# Editing a nanobody against the antitoxin HicB

A lysine on a β-strand of the target stood out at this site: in the starting model, acidic nanobody side chains paired with its charge while leucine and tyrosine side chains lay against it. The target was the antitoxin HicB from Peptoniphilaceae, possibly just one domain of it.

Target sequence: MKYLKHNGYIGDINFSEEDNLYYGKIQGIYAIVAYDGKNLEELKEDFKEAIKSYEEDFETEKAIKSFDDALVV

Starting nanobody: ELQLVESGGGLVQAGGSLTVSCAASGDTFSNYLMGWSRQAPGKERELVAEISIVGGTNYADTVKGRFTISRDNAKNTLYLQMNSLKPEDTAMYYCAALSYDSPSDDYDHWGQGTQVTVSG

Computed backbone of the complex, before any changes:
Amino acid sequence: MKYLKHNGYIGDINFSEEDNLYYGKIQGIYAIVAYDGKNLEELKEDFKEAIKSYEEDFETEKAIKSFDDALVV
Amino acid sequence: ELQLVESGGGLVQAGGSLTVSCAASGDTFSNYLMGWSRQAPGKERELVAEISIVGGTNYADTVKGRFTISRDNAKNTLYLQMNSLKPEDTAMYYCAALSYDSPSDDYDHWGQGTQVTVSG
Repeated sequence: MKYLKHNGYIGDINFSEEDNLYYGKIQGIYAIVAYDGKNLEELKEDFKEAIKSYEEDFETEKAIKSFDDALVV
Repeated sequence: ELQLVESGGGLVQAGGSLTVSCAASGDTFSNYLMGWSRQAPGKERELVAEISIVGGTNYADTVKGRFTISRDNAKNTLYLQMNSLKPEDTAMYYCAALSYDSPSDDYDHWGQGTQVTVSG
């Protein structure tokens, strides 16, 4: 089975015959981060955007936690 | 550049277990998506298992439930624990890597391989 690879992340590839759509999720993270595309090229692009969004959310949470830690003192 | 050296291959009886290792050097191991592929004589190379920089894993259906990939970033080492081995698992096992910042869609660093032979 083939998997998508980008920026150190792995994503699976599935196809829905009913919707005629490729879809998948980023593997190995707690959040459910999905992507889809009408063809494999669009799937890859959506996978890359999903990683970017996930990493931006992670950096935002990290910044918020650091701010909260400072307020506790 | 990342260099990969496999070890731990050998002869094992069917139903047995074996761990193969891949030592990495020359770059930051934790920045690499890692995998194991295998190639039997006269067959195409096939992906066996892979592990992401965040610990996400993927396994070929033929090994799922029997093989376990893991990594130790402190020791710069990738592992493949192989249980319930079958004659069909006989192959040269290759360590593979892809940098997190590579433009490639697939592995572009490879080791020399370690032979695993399952008899019986």

All structures and outcomes here were computed, not measured. Numbering runs sequentially along each chain, with no antibody scheme.

That lysine, target Lys5, formed salt bridges with binder Glu50 and Asp106 and touched Leu33, Leu98 and Tyr107. CDR2 covered target Tyr3, Gly8, Tyr9 and Ile10, while CDR3 reached target Asn7 and Lys44. Each variant was made from the best design so far, called the reference, and compared with it.

## 1. Y107N

Versus the starting reference, Y107N was predicted to bind worse. Binder Tyr107, in CDR3, had rested against target Lys5, and the asparagine variant could not be placed with confidence. An aromatic ring can cover the hydrocarbon stem of a lysine, which a short polar amide probably does less well.

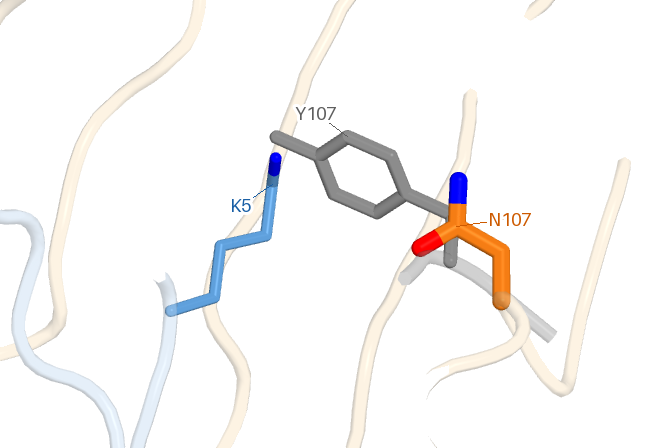
Y107N overlaid on the earlier pose near target Lys5, with the old side chain gray, the new one orange and the target residue blue. Here and below, any dashes link polar atoms that lie close in one sampled model; the text follows the consensus of the predictions, so the two can differ.

## 2. L33F

The modelled interaction between HicB and the L33F variant suffered. Binder Leu33, in CDR1, had fitted against target Lys5, Gly8 and Ile10, and no reliable pose emerged with phenylalanine. Since both side chains are hydrophobic, the likely problem was the ring's size and shape.

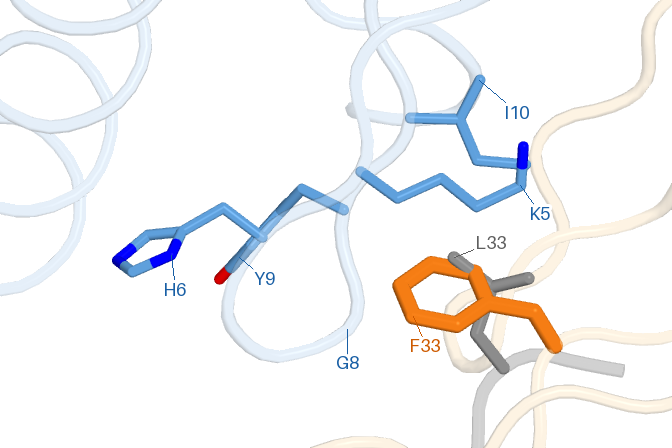
L33F beside target Lys5, Gly8 and Ile10.

## 3. D105S

For D105S, the computed verdict was an improved binder, and it became the reference. This CDR3 position gave up its salt bridge to target Lys44, and the serine settled against target Lys5.

Elsewhere, binder Ser52 and Ile53 gained contact with target Tyr9, and binder Val54 with target Gly28. Target Lys5 lost its salt bridge to binder Asp106 and its packing with Tyr107. The benefit may have come from closer seating of CDR2 more than from the serine itself.

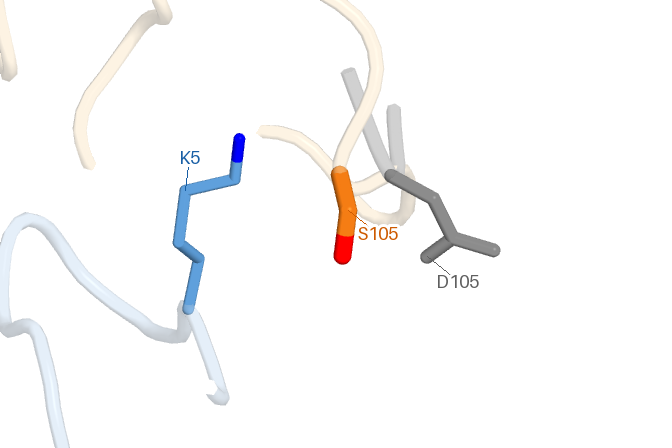
D105S near target Lys5, with the old binder overlaid on the new pose.

## 4. F29I

Per the model, binding after F29I moved neither clearly up nor down, and the edit was not kept. Neither residue at this CDR1 position made lasting contact with HicB, consistent with a tolerated hydrophobic swap outside the interface.

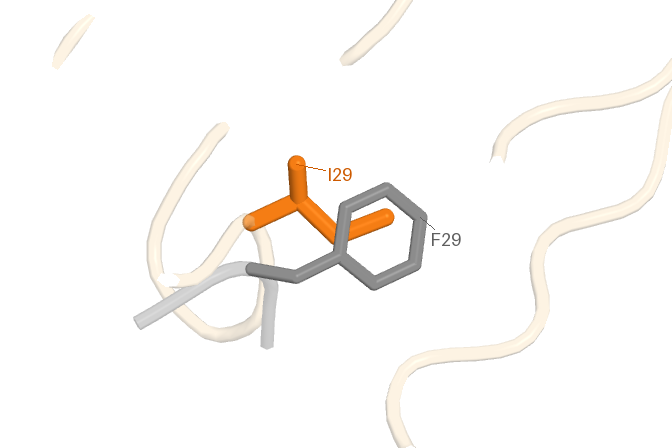
F29I, with no target residue near enough to draw.

## 5. S52N

Placed in the reference, S52N seemed strongly unfavorable to predicted binding. Binder Ser52, in CDR2, had sat against target Tyr9 and Ile10, and the variant had no dependable pose. Asparagine is also polar but takes more room, which suggested a tight fit here.

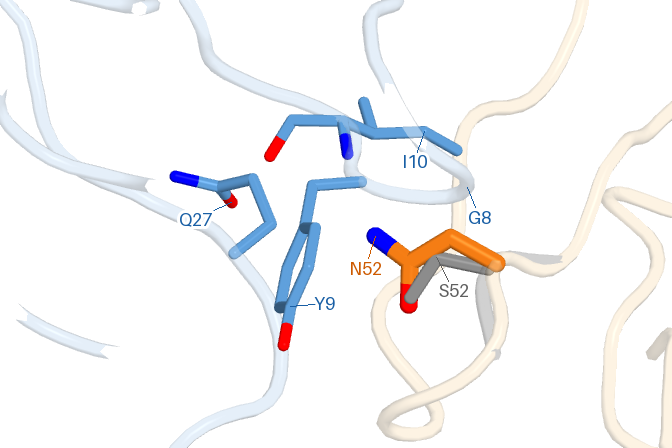
S52N overlaid on the earlier pose, with target Gly8, Tyr9, Ile10 and Gln27.

## 6. G55R/Y100K/P103E

Versus the reference, G55R/Y100K/P103E was predicted to bind far better, and all three edits were carried forward. In CDR3, Lys100 kept the tyrosine's packing and backbone hydrogen bond with target Asn7, but lost its packing and hydrogen bond with target Glu55. Binder Arg55, in CDR2, only grazed target Gly28, as the glycine had, and CDR3 position 103 had no steady contact before or after.

Binder Asn58 gained a hydrogen bond to the backbone of target Met1, while binder Glu50 stopped touching target Ile10. The new positive charges may have suited this acidic target, but the contacts did not explain so large a gain, and no edit could be credited alone.

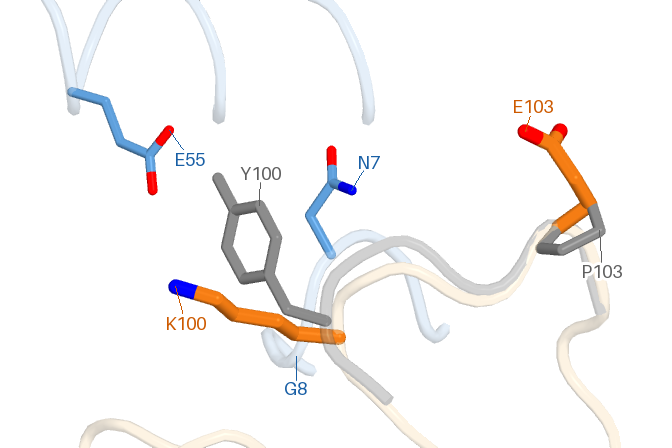
Y100K and P103E, with target Asn7, Gly8 and Glu55.

## 7. S52R

With S52R, the predicted interaction suffered badly. Binder Ser52 had been tucked against target Tyr9 and Ile10, and the model could not settle the arginine variant on HicB. A long, charged side chain probably had no room so close to the strand.

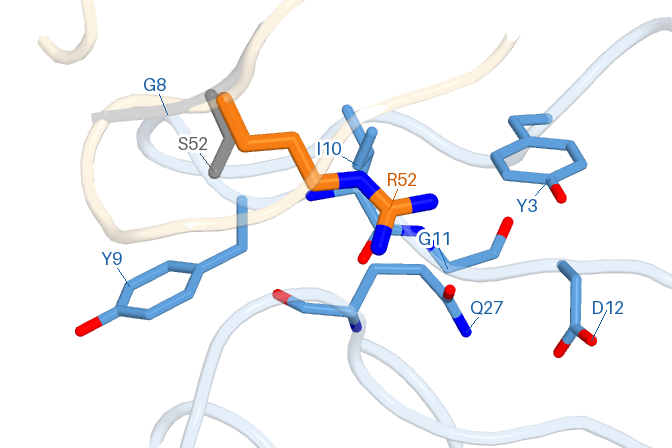
S52R overlaid on the earlier pose, with target residues including Tyr9, Ile10, Asp12 and Gln27.

## 8. L33F/I53P/N58D

The computed verdict on L33F/I53P/N58D was a severely impaired binder, with no trustworthy pose. In the reference, binder Ile53 lay against target Gly8 and Tyr9 and shared a main-chain hydrogen bond with Gly8. Binder Asn58, also in CDR2, bonded to the target Met1 backbone and touched Tyr3.

Proline lacks a backbone NH, aspartate lacks asparagine's side-chain donor, and L33F had already fared worse alone. Any of the three could have contributed.

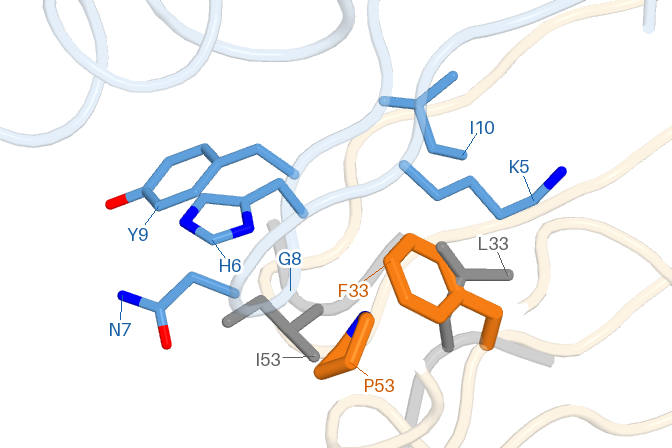
L33F and I53P along target Lys5 to Ile10.

## 9. S52N/N58D/K100L

Modelled binding after S52N/N58D/K100L moved sharply downward, and the pose became uncertain. The original binder residues had engaged target Tyr9 and Ile10 (Ser52), Met1 and Tyr3 (Asn58), and Asn7 (Lys100). S52N had been very costly alone, so this result said little about an acid at 58 or a leucine at 100.

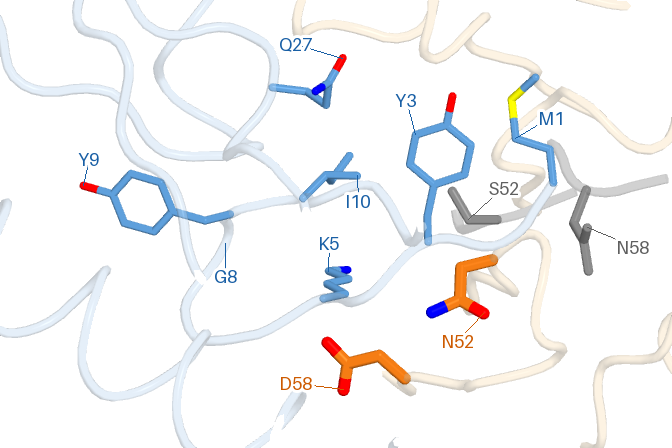
S52N and N58D, with target Met1, Tyr3, Tyr9 and Ile10.

## 10. S105I

S105I appeared highly unfavorable to computed binding. Serine and isoleucine at this CDR3 position both only brushed target Lys5. Farther away, binder Asn58 lost its hydrogen bond to target Met1, and binder Glu50 regained contact with target Ile10. The branched hydrophobic side chain apparently found little to bury against and may have shifted the binder.

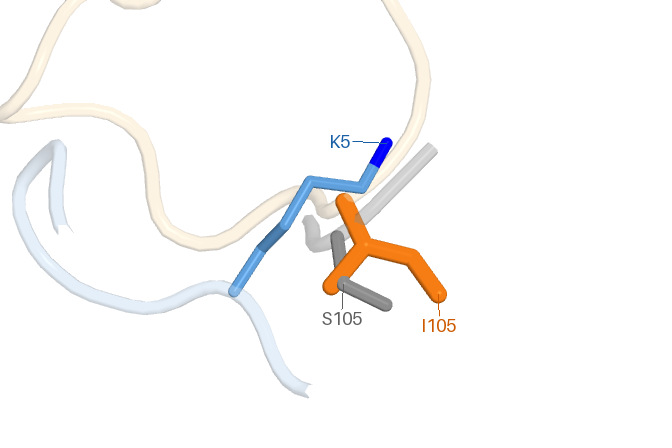
S105I near target Lys5.

## 11. S52G

Compared with the reference, S52G was expected to bind far worse. Glycine removed the binder side chain that had met target Tyr9 and Ile10, and no convincing pose remained. Crowding could not explain this one. With larger and smaller residues both disfavored, serine probably filled a small space while helping CDR2 hold its shape.

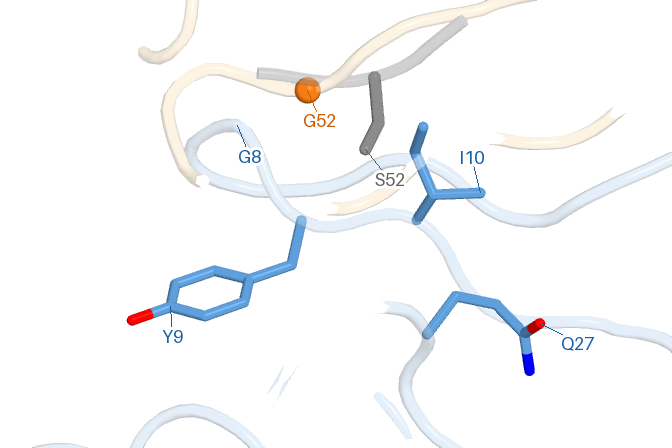
S52G beside target Gly8, Tyr9, Ile10 and Gln27.

## 12. S52G/I53L/K100R

The computed interaction of S52G/I53L/K100R with HicB suffered heavily. The binder residues replaced had together covered target Asn7 through Ile10, and their successors could not be placed reliably. I53L and K100R are conservative swaps that could in principle keep the backbone hydrogen bonds. S52G alone may have accounted for the loss.

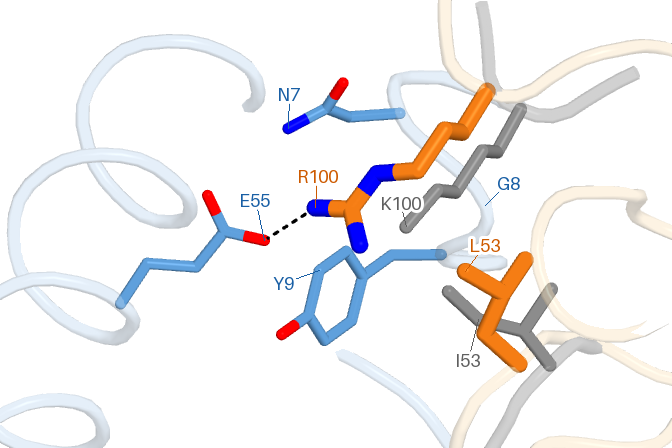
I53L and K100R, with target Asn7, Gly8, Tyr9 and Glu55.

## 13. S105D

For S105D, the predicted verdict was an improved binder, and it became the reference. Binder Ser105 had only skimmed target Lys5, whereas aspartate restored the salt bridge to Lys44 on a target helix.

This reversed variant 3, yet each direction was favored when tried. G55R/Y100K/P103E had arrived in between, so the preference at 105 apparently depended on the surrounding sequence. This time the salt bridge came with no loss of CDR2 contacts.

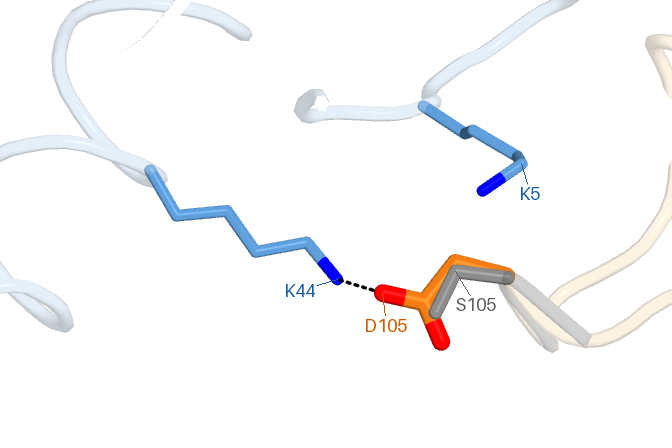
S105D with target Lys5 and Lys44.

## 14. G56L/N58Y/L98H

Per the model, binding after G56L/N58Y/L98H fell steeply, leaving no credible pose. Binder Gly56, in CDR2, had lightly touched target Ile10, Gln27 and Gly28, as Leu98 in CDR3 had target Lys5. Binder Asn58 had held target Met1 and Tyr3. Added bulk in CDR2 was a plausible cause, though the edits were not separated here.

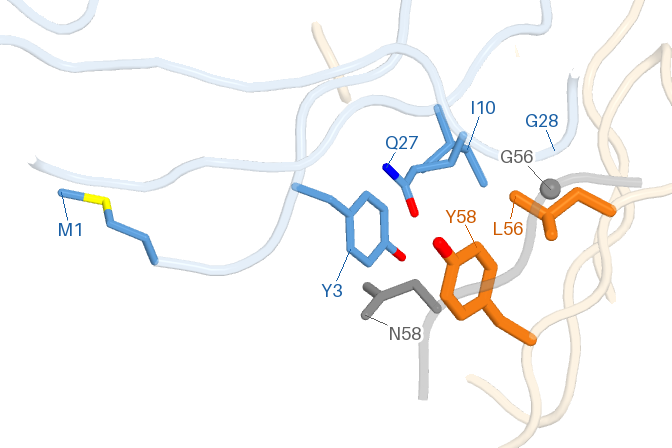
G56L and N58Y, with target Met1, Tyr3, Ile10, Gln27 and Gly28.

## 15. G56L

On its own, G56L seemed very unfavorable to predicted binding. The leucine pressed against target Ile10, Gln27 and Gly28, which glycine had scarcely reached, and binder Glu50 also met Ile10. However, binder Ser52 and Val54 came away from target Tyr9, and binder Asn58 lost its bond to target Met1. The leucine probably acted as a wedge, making its own contacts at its neighbors' expense.

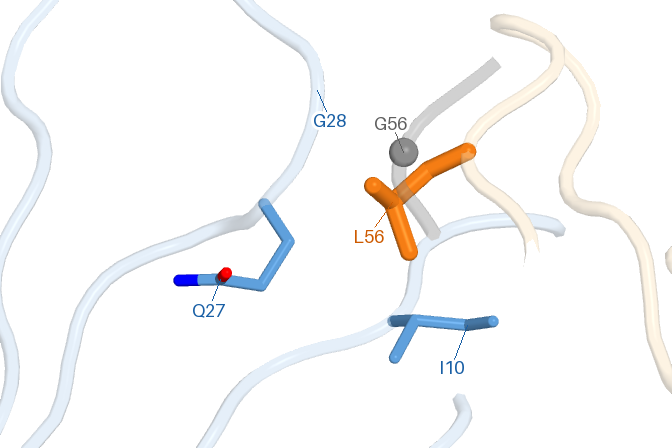
G56L beside target Ile10, Gln27 and Gly28.

## 16. R55Y/N58R/D105Y

Versus the reference, R55Y/N58R/D105Y was predicted to bind far worse. Binder Tyr105 traded the salt bridge for packing against target Leu4, His6, Lys44 and Phe47, plus a main-chain hydrogen bond with Lys5. Binder Arg58 hydrogen-bonded to target Tyr3 instead of Met1, and position 55 lost its faint touch on target Gly28.

Binder Leu33, Leu98 and Ser104 gained contacts with target Tyr9, Lys5 and His6, respectively. Meanwhile, binder Ser52 and Ile53 left target Tyr9, and Val54 left target Gly28. The extra CDR3 contacts apparently did not make up for a disturbed CDR2 and the missing salt bridge.

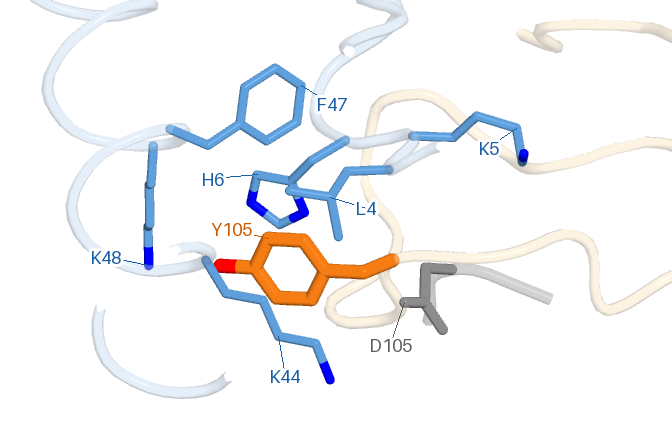
D105Y among target Leu4, Lys5, His6, Lys44 and Phe47.

## 17. N58P

The modelled interaction suffered greatly with N58P. Proline stayed against target Tyr3 and reached Ile10, but could not donate the hydrogen bond to the Met1 backbone. Binder Ile53 lost target Tyr9, although target Lys5 gained packing from binder Leu98 and a salt bridge from Asp106. Both the missing bond and proline's backbone constraint may have mattered.

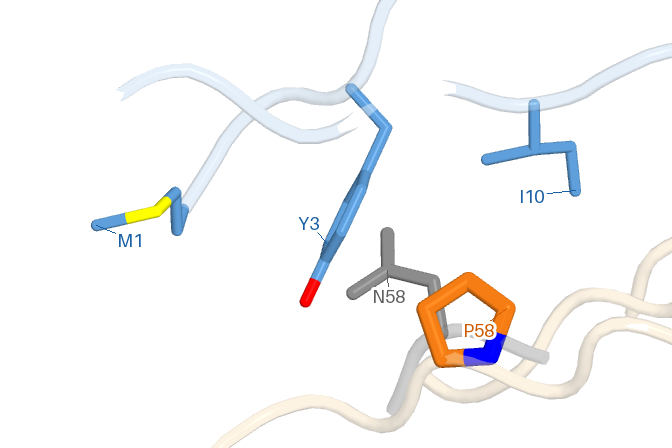
N58P with target Met1, Tyr3 and Ile10.

## 18. L33D/V54Y/T57W

The computed verdict on L33D/V54Y/T57W was a greatly impaired binder, with no well-defined pose. Aspartate put a charge where binder Leu33 had met target Lys5, Gly8 and Ile10. In CDR2, large rings replaced Val54, which had nestled against target Tyr9, Gly28 and Ile29, and Thr57, which had grazed target Tyr3, Ile10 and Gln27. Charge burial and crowding were both plausible, but could not be told apart.

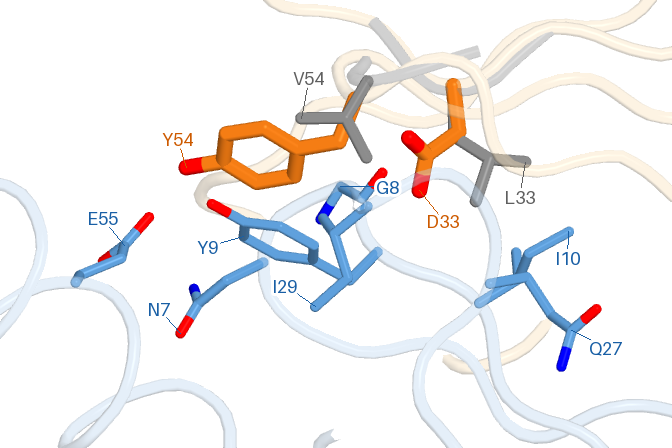
V54Y and L33D overlaid on the earlier pose, with target Gly8, Tyr9, Ile10 and Ile29.

## The final design and what HicB wants

The best design was variant 13, predicted to bind far better than the start and modelled with a confident interface. With position 105 back to aspartate, its net edits were G55R/Y100K/P103E.

Final nanobody: ELQLVESGGGLVQAGGSLTVSCAASGDTFSNYLMGWSRQAPGKERELVAEISIVRGTNYADTVKGRFTISRDNAKNTLYLQMNSLKPEDTAMYYCAALSKDSESDDYDHWGQGTQVTVSG

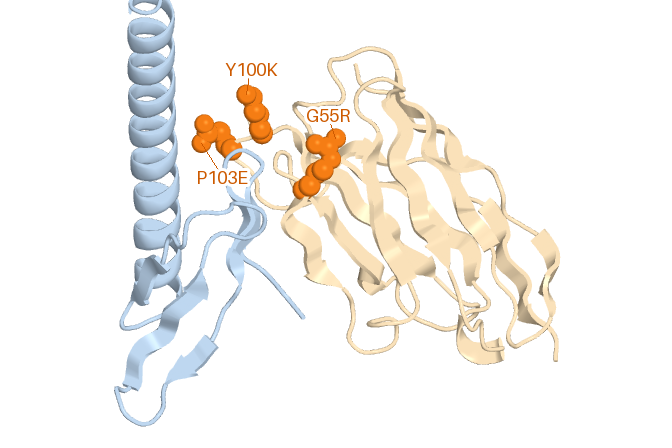
The final complex, with HicB pale blue, the nanobody pale orange and the side chains changed from the start as orange spheres.

The predictions favored a close fit over target Gly8, Tyr9 and Ile10, carried by aliphatic binder residues at Leu33, Ile53 and Val54, the backbone hydrogen bond of Ile53, serine at 52 and glycine at 56. At 58 they favored asparagine, able to donate a hydrogen bond to the target Met1 backbone.

Around that core, they favored the binder's acidic Glu50 and aromatic Tyr107 at target Lys5, and a backbone hydrogen bond from position 100 to target Asn7. Binder Arg55, Lys100 and Glu103 were supported only as a set, and alongside them Asp105, paired with target Lys44, was preferred.

They disfavored resizing binder Ser52, adding bulk at 33 or 56, proline at 58, isoleucine at 105 and asparagine at 107. New contacts did not improve predicted binding when they came with CDR2 losing contact with target Tyr9.